# Editing a minibinder against a Bacillota ATPase domain protein

The target was a histidine kinase/HSP90-like ATPase domain-containing protein from Bacillota.

Target sequence: MNRTYKLIVDNISENISLVRLNTSFIASRLDFNIEEIEDIKVSVSEAVNYQLNISEKTEIEFLITNNEIQIDVINENLHKKEMNGTSDKFAKMILETLMDKVVFGEKKIHLSKKLKD

Starting binder sequence: DLLKEFKILVKENAKDLSPKILKMYEYVLEMIEIIFKSTDPTTVEDAILAFKKFLKILKRREKTESEIKIAKVLEKILEEYEKR

The two are predicted to dock like this:
């Protein structure tokens, strides 16, 4: 059974904790272990932080399937982001380390993690 | 000479480390080289922040004796930099 969640909050540092808390709750719907849940929480935080300067709102869609969490961090202006070379490079490295799939699109960052067999 | 120690430990234990952990060590090495060699303060600051983030992840995940030893060396590298 697929489940969807949508979170929209003002893009201020105080709300990053709220985003992490909601991510933790949503990811716990699957049998991820504590380490995996923390990886997902950190990844969502990094993706939000990546687009922080070009958005007034944080908009995140979660899709939970039987064995996968998919997360879209949505920003209509993502394609307009001025690249901060080293900082952006390291953000991508962190995401790629923590998640199974990372796609930087024109209007979203797509993240996914699958339960291990 | 902590950087040489880090490189040796990774090389000697590579067969016992997962590809994911090895990739993290490659990223960390890149960050450390920037921290000690770059003349751009903004680039150095970004690398320090990233290094701290990766070290936190590695400490959370450390399970084997090799991973614990390597994380301790990385902590010492950060401490040595912060003394400057």
């Amino acid at each position: 059974m697929n489940r969807t969640y949508k979170l929209i909050v003002d893009n201020i540092s105080e709300n990053i904790s709220l985003v992490r808390l909601n991510t933790s709750f949503i990811a716990s719907r699957l049998d991820f272990n504590i380490e995996e849940i923390e990886d997902i929480k950190v990844s969502v935080s990094e993706a939000v932080n990546y687009q922080l300067n070009i958005s007034e709102k944080t908009e995140i869609e979660f899709l939970i399937t039987n064995n996968e969490i998919q997360i879209d961090v949505i920003n209509e202006n993502l394609h307009k982001k001025e690249m901060n070379g080293t900082s952006d490079k390291f953000a991508k490295m962190i995401l790629e380390t923590l998640m199974d799939k990372v796609v930087f699109g024109e209007k979203k960052i797509h993240l996914s993690k699958k339960l291990k067999d | 000479d902590l950087l040489k120690e880090f490189k040796i430990l990774v090389k000697e234990n590579a067969k016992d480390l997962s590809p994911k952990i090895l990739k993290m060590y490659e990223y960390v090495l890149e960050m450390i080289e920037i921290i000690f060699k770059s003349t751009d303060p903004t680039t150095v600051e970004d690398a320090i922040l990233a290094f701290k983030k990766f070290l936190k992840i590695l400490k959370r995940r450390e399970k084997t004796e090799s991973e614990i030893k390597i994380a301790k060396v990385l902590e010492k590298i950060l401490e040595e930099y912060e003394k400057r």

All structures and binding outcomes described here were computed, not measured.

## 1. D46Y

Asp46, in the binder's third helix, rested against target Ser87 and Phe90. The D46Y variant's affinity probably stayed level with that of the starting design, which remained the incumbent.

Tyr46 kept both contacts and reached target Asn84, while binder Ile34 picked up Phe90. Replacing a small acid with an aromatic ring added contact without an evident benefit.

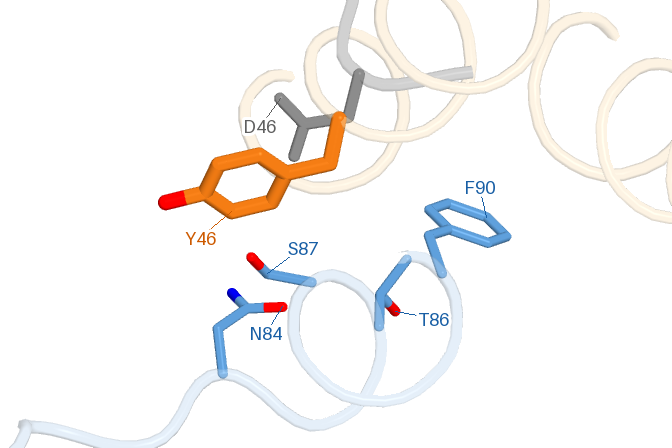
D46Y near target Asn84, Thr86, Ser87 and Phe90, with the old side chain gray, the new one orange and target residues blue. Here and below, any dashes link polar atoms that lie close in one sampled model; the text follows the consensus of the predictions, so the two can differ.

## 2. K53R and F54V

These edits changed neighbors in helix 3. Lys53 had formed a salt bridge with target Glu46 and leaned on Ile94, while Phe54 had covered target Met93, Ile94 and Thr97. The variant's engagement with the target likely faded, and it was dropped.

Arg53 preserved the salt bridge but left Ile94, and Val54 reached only Ile94. Binder Asp46 also lost Phe90, although Arg60 gained a salt bridge with target Glu38. Thinner coverage of a largely nonpolar patch may explain the decline, but neither edit was isolated.

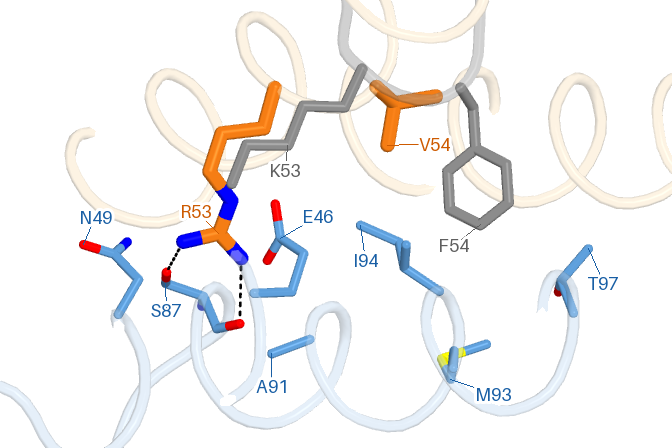
K53R and F54V with nearby target residues including Glu46, Met93, Ile94 and Thr97.

## 3. D46I and R61K

Both edits lay in helix 3, where Asp46 had touched target Ser87 and Phe90, and Arg61 had lain against target Glu35 and paired with Asp39. Following D46I and R61K, predicted binding was enhanced, and this variant became the incumbent.

Ile46 added Thr86 to the earlier contacts. Lys61 retained the Asp39 salt bridge but no longer rested on Glu35. A branched hydrocarbon may suit the edge of Phe90 better than a carboxylate, which is costly to shield from water, though the gain could have come from either edit.

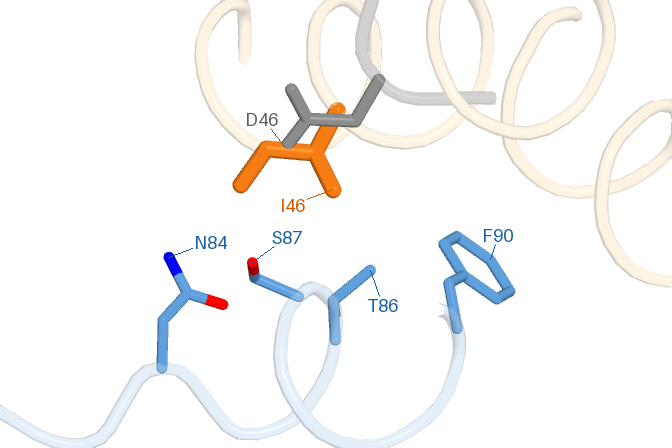
D46I beside target Asn84, Thr86, Ser87 and Phe90.

## 4. F54L

Phe54, in helix 3, had spanned target Met93, Ile94 and Thr97. The binder bearing F54L outperformed the incumbent in predicted binding and replaced it.

Leu54 gave up Met93 but held Ile94 and Thr97, and binder Tyr27 gained a contact with Thr97. Leucine may have let the helices settle together more comfortably than the rigid ring did, while still reaching Thr97, which valine had missed.

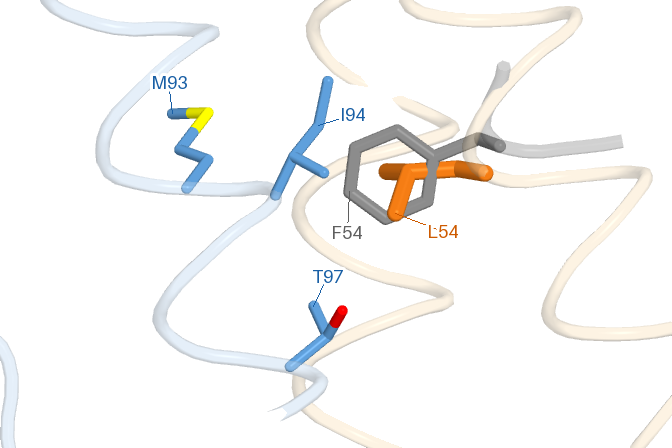
F54L facing target Met93, Ile94 and Thr97.

## 5. R60W

Arg60, late in helix 3, had formed a salt bridge with target Asp39, hydrogen-bonded to the backbone of Glu35 and lain against Glu38. Predicted affinity after R60W was reduced, so the incumbent stood.

Trp60 kept only the Glu38 contact, and binder Ile46 newly touched target Asn84. The likely cost was putting a bulky neutral ring beside a cluster of acids, where arginine had supplied a complementary charge.

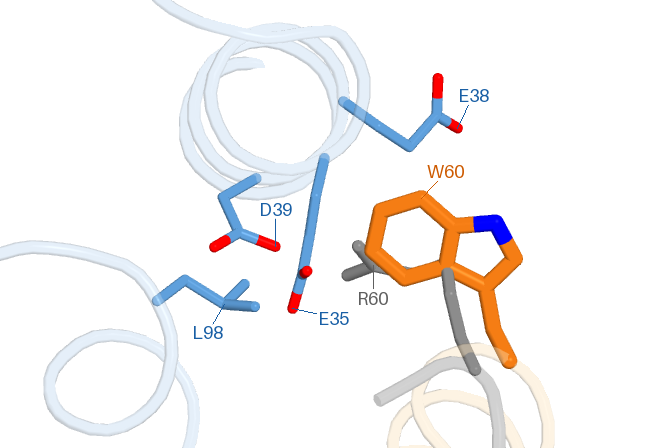
R60W near target Glu35, Glu38, Asp39 and Leu98.

## 6. E30V

Glu30, in helix 2, had formed a salt bridge with target Lys89. The E30V variant was predicted to bind about as well as the incumbent and was not kept.

Val30 only grazed target Phe90 and Met93, and binder Arg60 lost its hydrogen bond to the Glu35 backbone. Neither polar interaction appeared essential. Salt bridges exposed to water often contribute little, which may have been true of the one to Lys89.

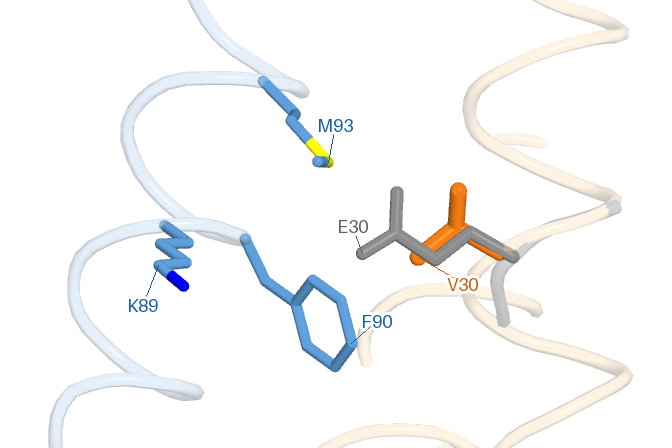
E30V beside target Lys89, Phe90 and Met93.

## 7. I57M

Ile57, in helix 3, had sat against target Leu98. The I57M variant's affinity probably sank below the incumbent's, and the edit was discarded.

Met57 touched the same leucine, so the contacts did not explain the result. One possibility is that compact isoleucine fitted with less loss of freedom than the longer, more flexible methionine.

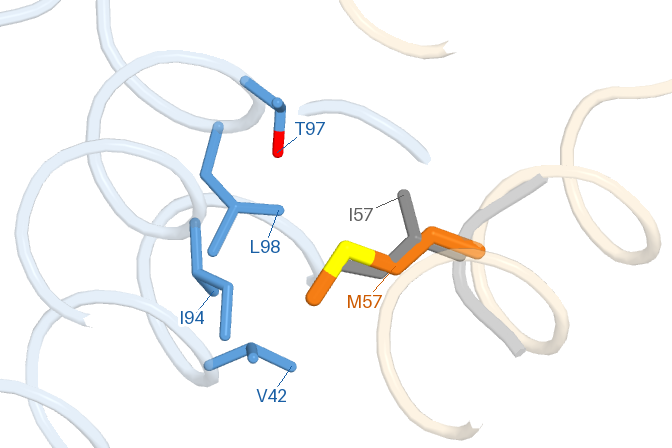
I57M among target Val42, Ile94, Thr97 and Leu98.

## 8. M31F and I46V

Met31, in helix 2, had contacted target Phe90, and Ile46, in helix 3, had covered target Thr86, Ser87 and Phe90. This variant's engagement with the target likely weakened, leaving the incumbent in place.

Phe31 reached Met93 as well as Phe90, whereas the shorter Val46 lost Thr86. Binder Arg60 also lost its bond to the Glu35 backbone. A stiff ring crowding Phe90 or reduced coverage from position 46 could have been responsible, and the pair could not be separated.

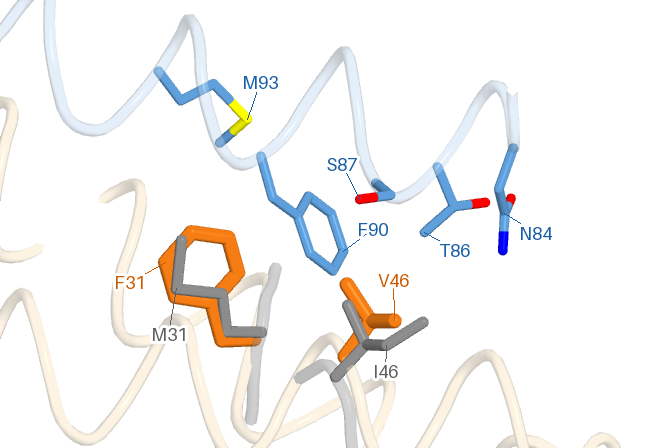
M31F and I46V around target Asn84, Thr86, Ser87, Phe90 and Met93.

## 9. Y27L and I46E

Tyr27, in helix 2, had lain across target Met93 and Thr97 and hydrogen-bonded to Glu96. Ile46 had touched target Thr86, Ser87 and Phe90. Following Y27L and I46E, modelled binding was reduced, and neither edit was retained.

Leu27 held only Met93. Glu46 of the binder contacted target Thr86 and Ser87 and hydrogen-bonded to their backbone, but left Phe90. Binder Lys20 and Lys53 also stopped resting against Thr97 and Ile94, respectively. The new hydrogen bonds apparently did not repay these losses, though the share of each edit was unclear.

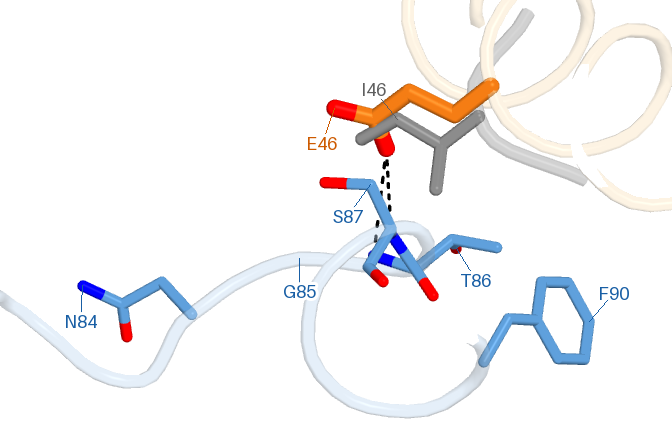
I46E near target Asn84, Gly85, Thr86, Ser87 and Phe90.

## 10. A50M

Ala50, in helix 3, had set its methyl group against target Phe90. The binder bearing A50M fell far below the incumbent in predicted binding and was rejected.

Met50 still touched Phe90 but found no new partner, and binder Tyr27 lost its hydrogen bond to target Glu96. The helices probably approached too closely here to admit a long side chain without disturbing the surrounding fit.

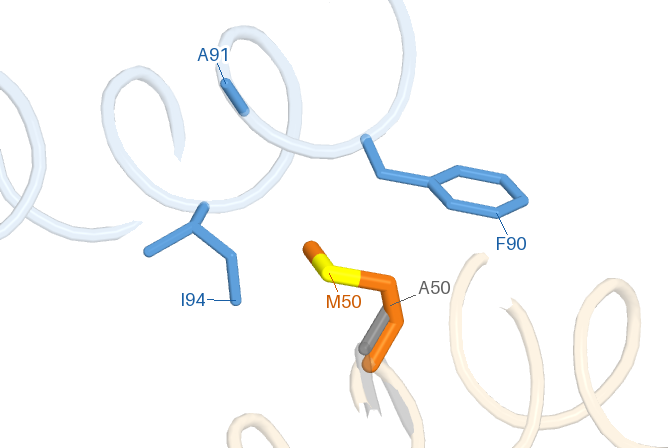
A50M facing target Phe90, Ala91 and Ile94.

## 11. L54V and K61L

In helix 3, Leu54 had contacted target Ile94 and Thr97, and Lys61 had paired with target Asp39. Predicted affinity after L54V and K61L was sharply reduced, and the incumbent stayed.

Val54 lost Thr97, and Leu61 merely brushed Glu35, with no charge to offer Asp39. Binder Tyr27 lost both Glu96 and Thr97. A new salt bridge from binder Lys20 to Asp39 and a contact from Ile46 to Asn84 did not compensate. Both edits plausibly contributed: valine again looked too short, and leucine was a poor chemical match for acids.

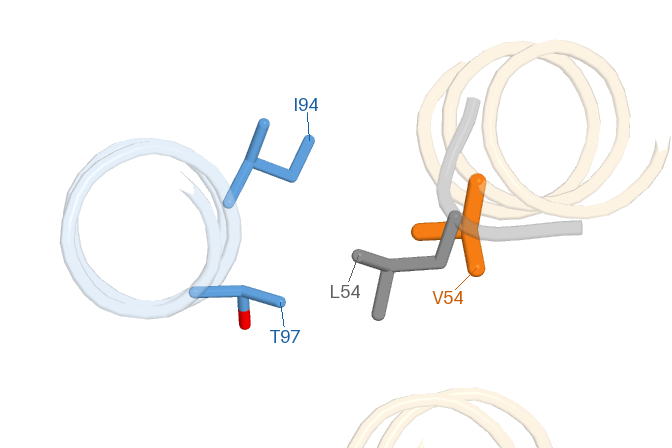
L54V opposite target Ile94 and Thr97.

## 12. Y81L

Tyr81, in helix 4, had made no persistent contact with the target. The Y81L variant was essentially no different from the incumbent in predicted binding and was not adopted.

Leu81 also stayed clear of the target. The result was consistent with a position outside the interface that accepted another helix-compatible side chain.

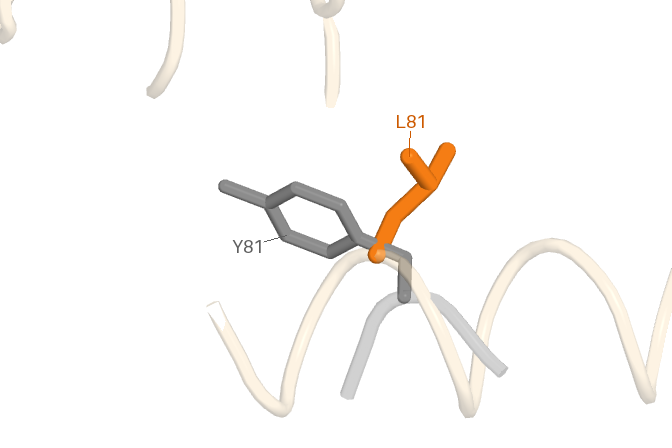
Y81L, with no target residue close enough to be drawn.

## 13. M24L and I46Y

Met24, in helix 2, had rested on target Thr97, and Ile46 on target Thr86, Ser87 and Phe90. The variant's affinity probably dropped far below the incumbent's, and both edits were discarded.

Leu24 and Tyr46 kept the same partners. Binder Met31 gained Met93, while Lys20 stopped resting on Thr97 and Arg60 lost its bond to the Glu35 backbone. These shifts did not readily explain so large a fall. Tyr46 had been tolerated in the starting design, which cast some suspicion on branching at position 24, but here tyrosine replaced isoleucine in a different background, so the cause remained open.

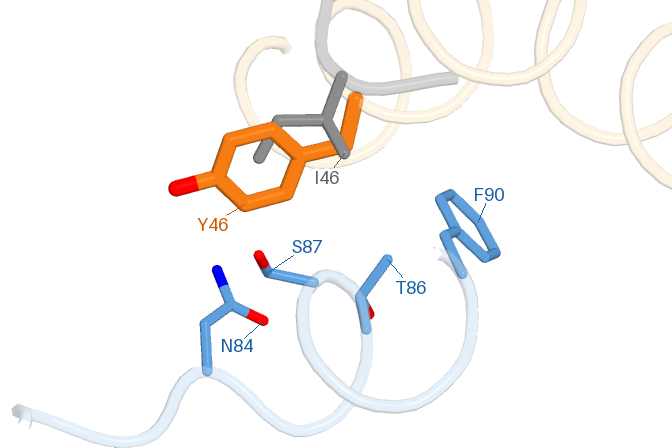
I46Y beside target Asn84, Thr86, Ser87 and Phe90.

## 14. T43I

Thr43, early in helix 3, had only lightly touched target Thr86. The T43I variant's engagement with the target likely remained steady, and threonine was retained.

Ile43 made firmer contact with Thr86. A little extra hydrocarbon at this polar margin of the interface apparently offered little advantage.

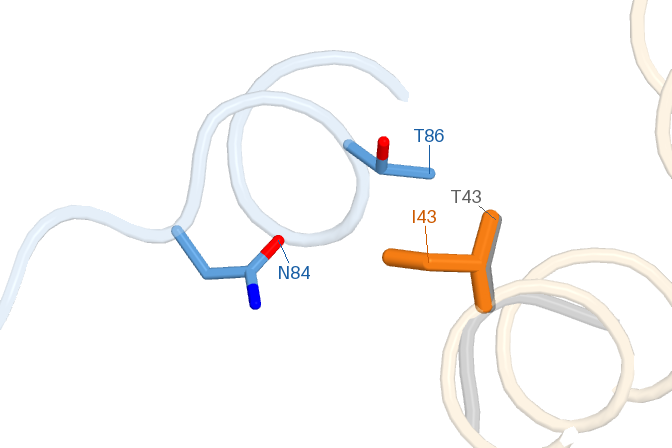
T43I near target Asn84 and Thr86.

## 15. L2N and E30P

Leu2, in helix 1, had no lasting target contact, whereas Glu30, in helix 2, had paired with target Lys89. Following L2N and E30P, predicted binding was largely unaltered, and the incumbent remained.

Asn2 stayed off the target, and Pro30 just skimmed Phe90 and Met93. Binder Ile46 lost Phe90, and Arg60 lost its bond to the Glu35 backbone. As with valine, the Lys89 salt bridge seemed dispensable. Proline usually destabilizes helices, however, so its tolerance in a model deserves caution.

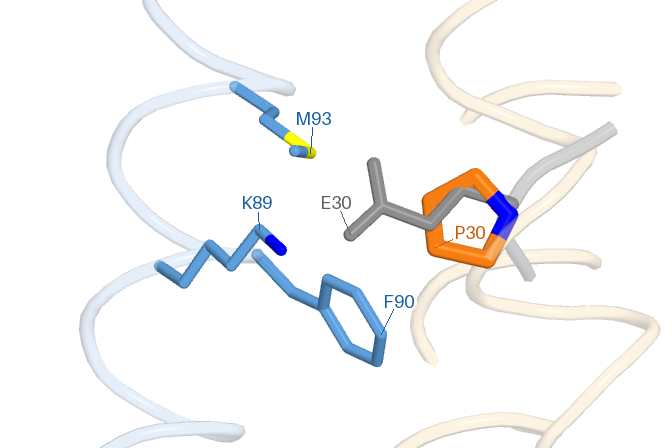
E30P beside target Lys89, Phe90 and Met93.

## 16. I34T and K83N

Ile34, in helix 2, had leaned on target Phe90, while Lys83, in helix 4, had no regular contact with the target. The binder bearing I34T and K83N outperformed the incumbent in predicted binding and took its place.

Thr34 kept Phe90, and Asn83 remained outside the interface. Elsewhere in the binder, Met31 gained Met93 and Ile46 gained Asn84, but Ile46 lost Phe90, Leu54 lost Ile94 and Arg60 lost its bond to the Glu35 backbone. The smaller threonine may have eased the fit around Phe90, but the mixed contact changes gave no clear explanation, and neither edit was tested alone.

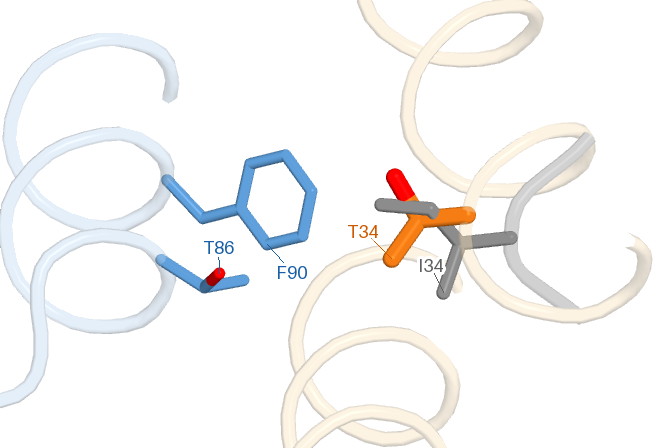
I34T near target Thr86 and Phe90.

## 17. K23L

Lys23, in helix 2, had not touched the target consistently. Predicted affinity after K23L was about unchanged, and the edit was not carried forward.

Leu23 made no stable contact either. Binder Lys20 gained a hydrogen bond to the backbone of target Glu96 and no longer sat close to the like charge of target Lys113. Both shifts looked favorable chemically, yet neither brought an evident gain.

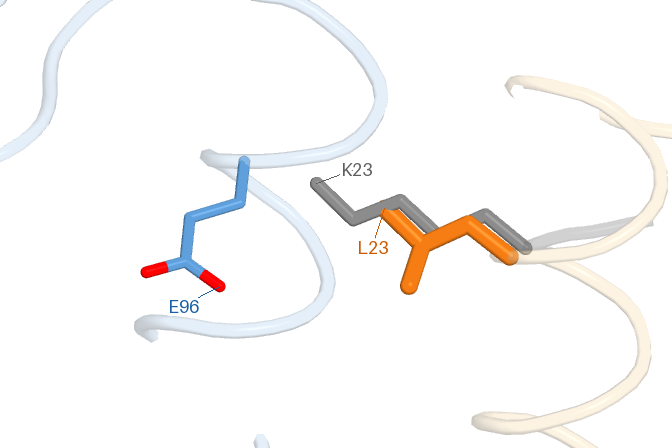
K23L near target Glu96.

## The resulting design and what the target favors

The best design was variant 16, which carried I34T, D46I, F54L, R61K and K83N. Its predicted binding was far better than that of the starting design, and its interface was modelled with confidence.

Final binder sequence: DLLKEFKILVKENAKDLSPKILKMYEYVLEMIETIFKSTDPTTVEIAILAFKKLLKILKRKEKTESEIKIAKVLEKILEEYENR

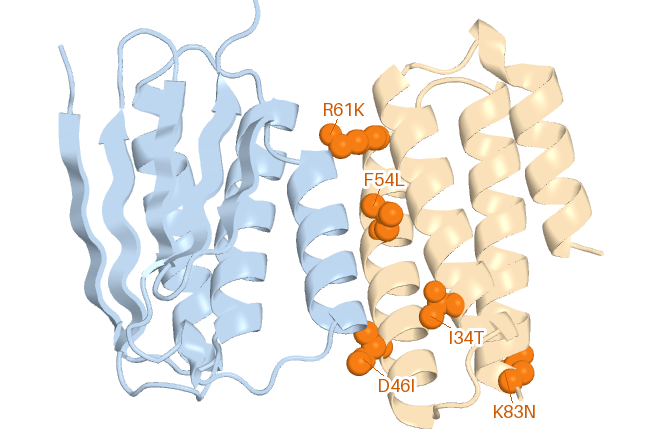
The whole final complex, with the target pale blue, the binder pale orange and the side chains that differ from the start as orange spheres.

The predictions favored a close fit of binder helices 2 and 3 against the target helix bearing Phe90, Met93, Ile94, Thr97 and Leu98. Binder Met31, Thr34, Ala47 and Ala50 surrounded Phe90, and position 50 appeared to need a small side chain. Medium aliphatic residues suited the next turns, with Leu54 against Thr97 and Ile57 against Leu98. Tyr27 offered a ring to Met93 and Thr97 and a hydrogen bond to Glu96, while Met24 also met Thr97. Ile46 covered target Asn84, Thr86 and Ser87. Support for the choices at binder positions 24, 27, 31, 34 and 46 came from paired edits and was less certain.

Beside this patch, the predictions favored positive side chains facing the target's acids: binder Arg60 and Lys61 at Asp39, Lys61 and the loop residue Lys63 at Glu35, and Lys53 at Glu46. Binder Lys20 also paired with Asp39 and hydrogen-bonded to the Thr97 backbone. Positions 2, 23, 30, 43 and 81 tolerated the changes tried without predicted gain.

The edits to avoid, on these predictions, were added bulk at 50, methionine at 57 and a neutral aromatic ring at 60. Paired edits also argued against shortening 54 to valine or removing the charge at 61. Side chains of the right size and charge were favored over those that simply touched more of the target.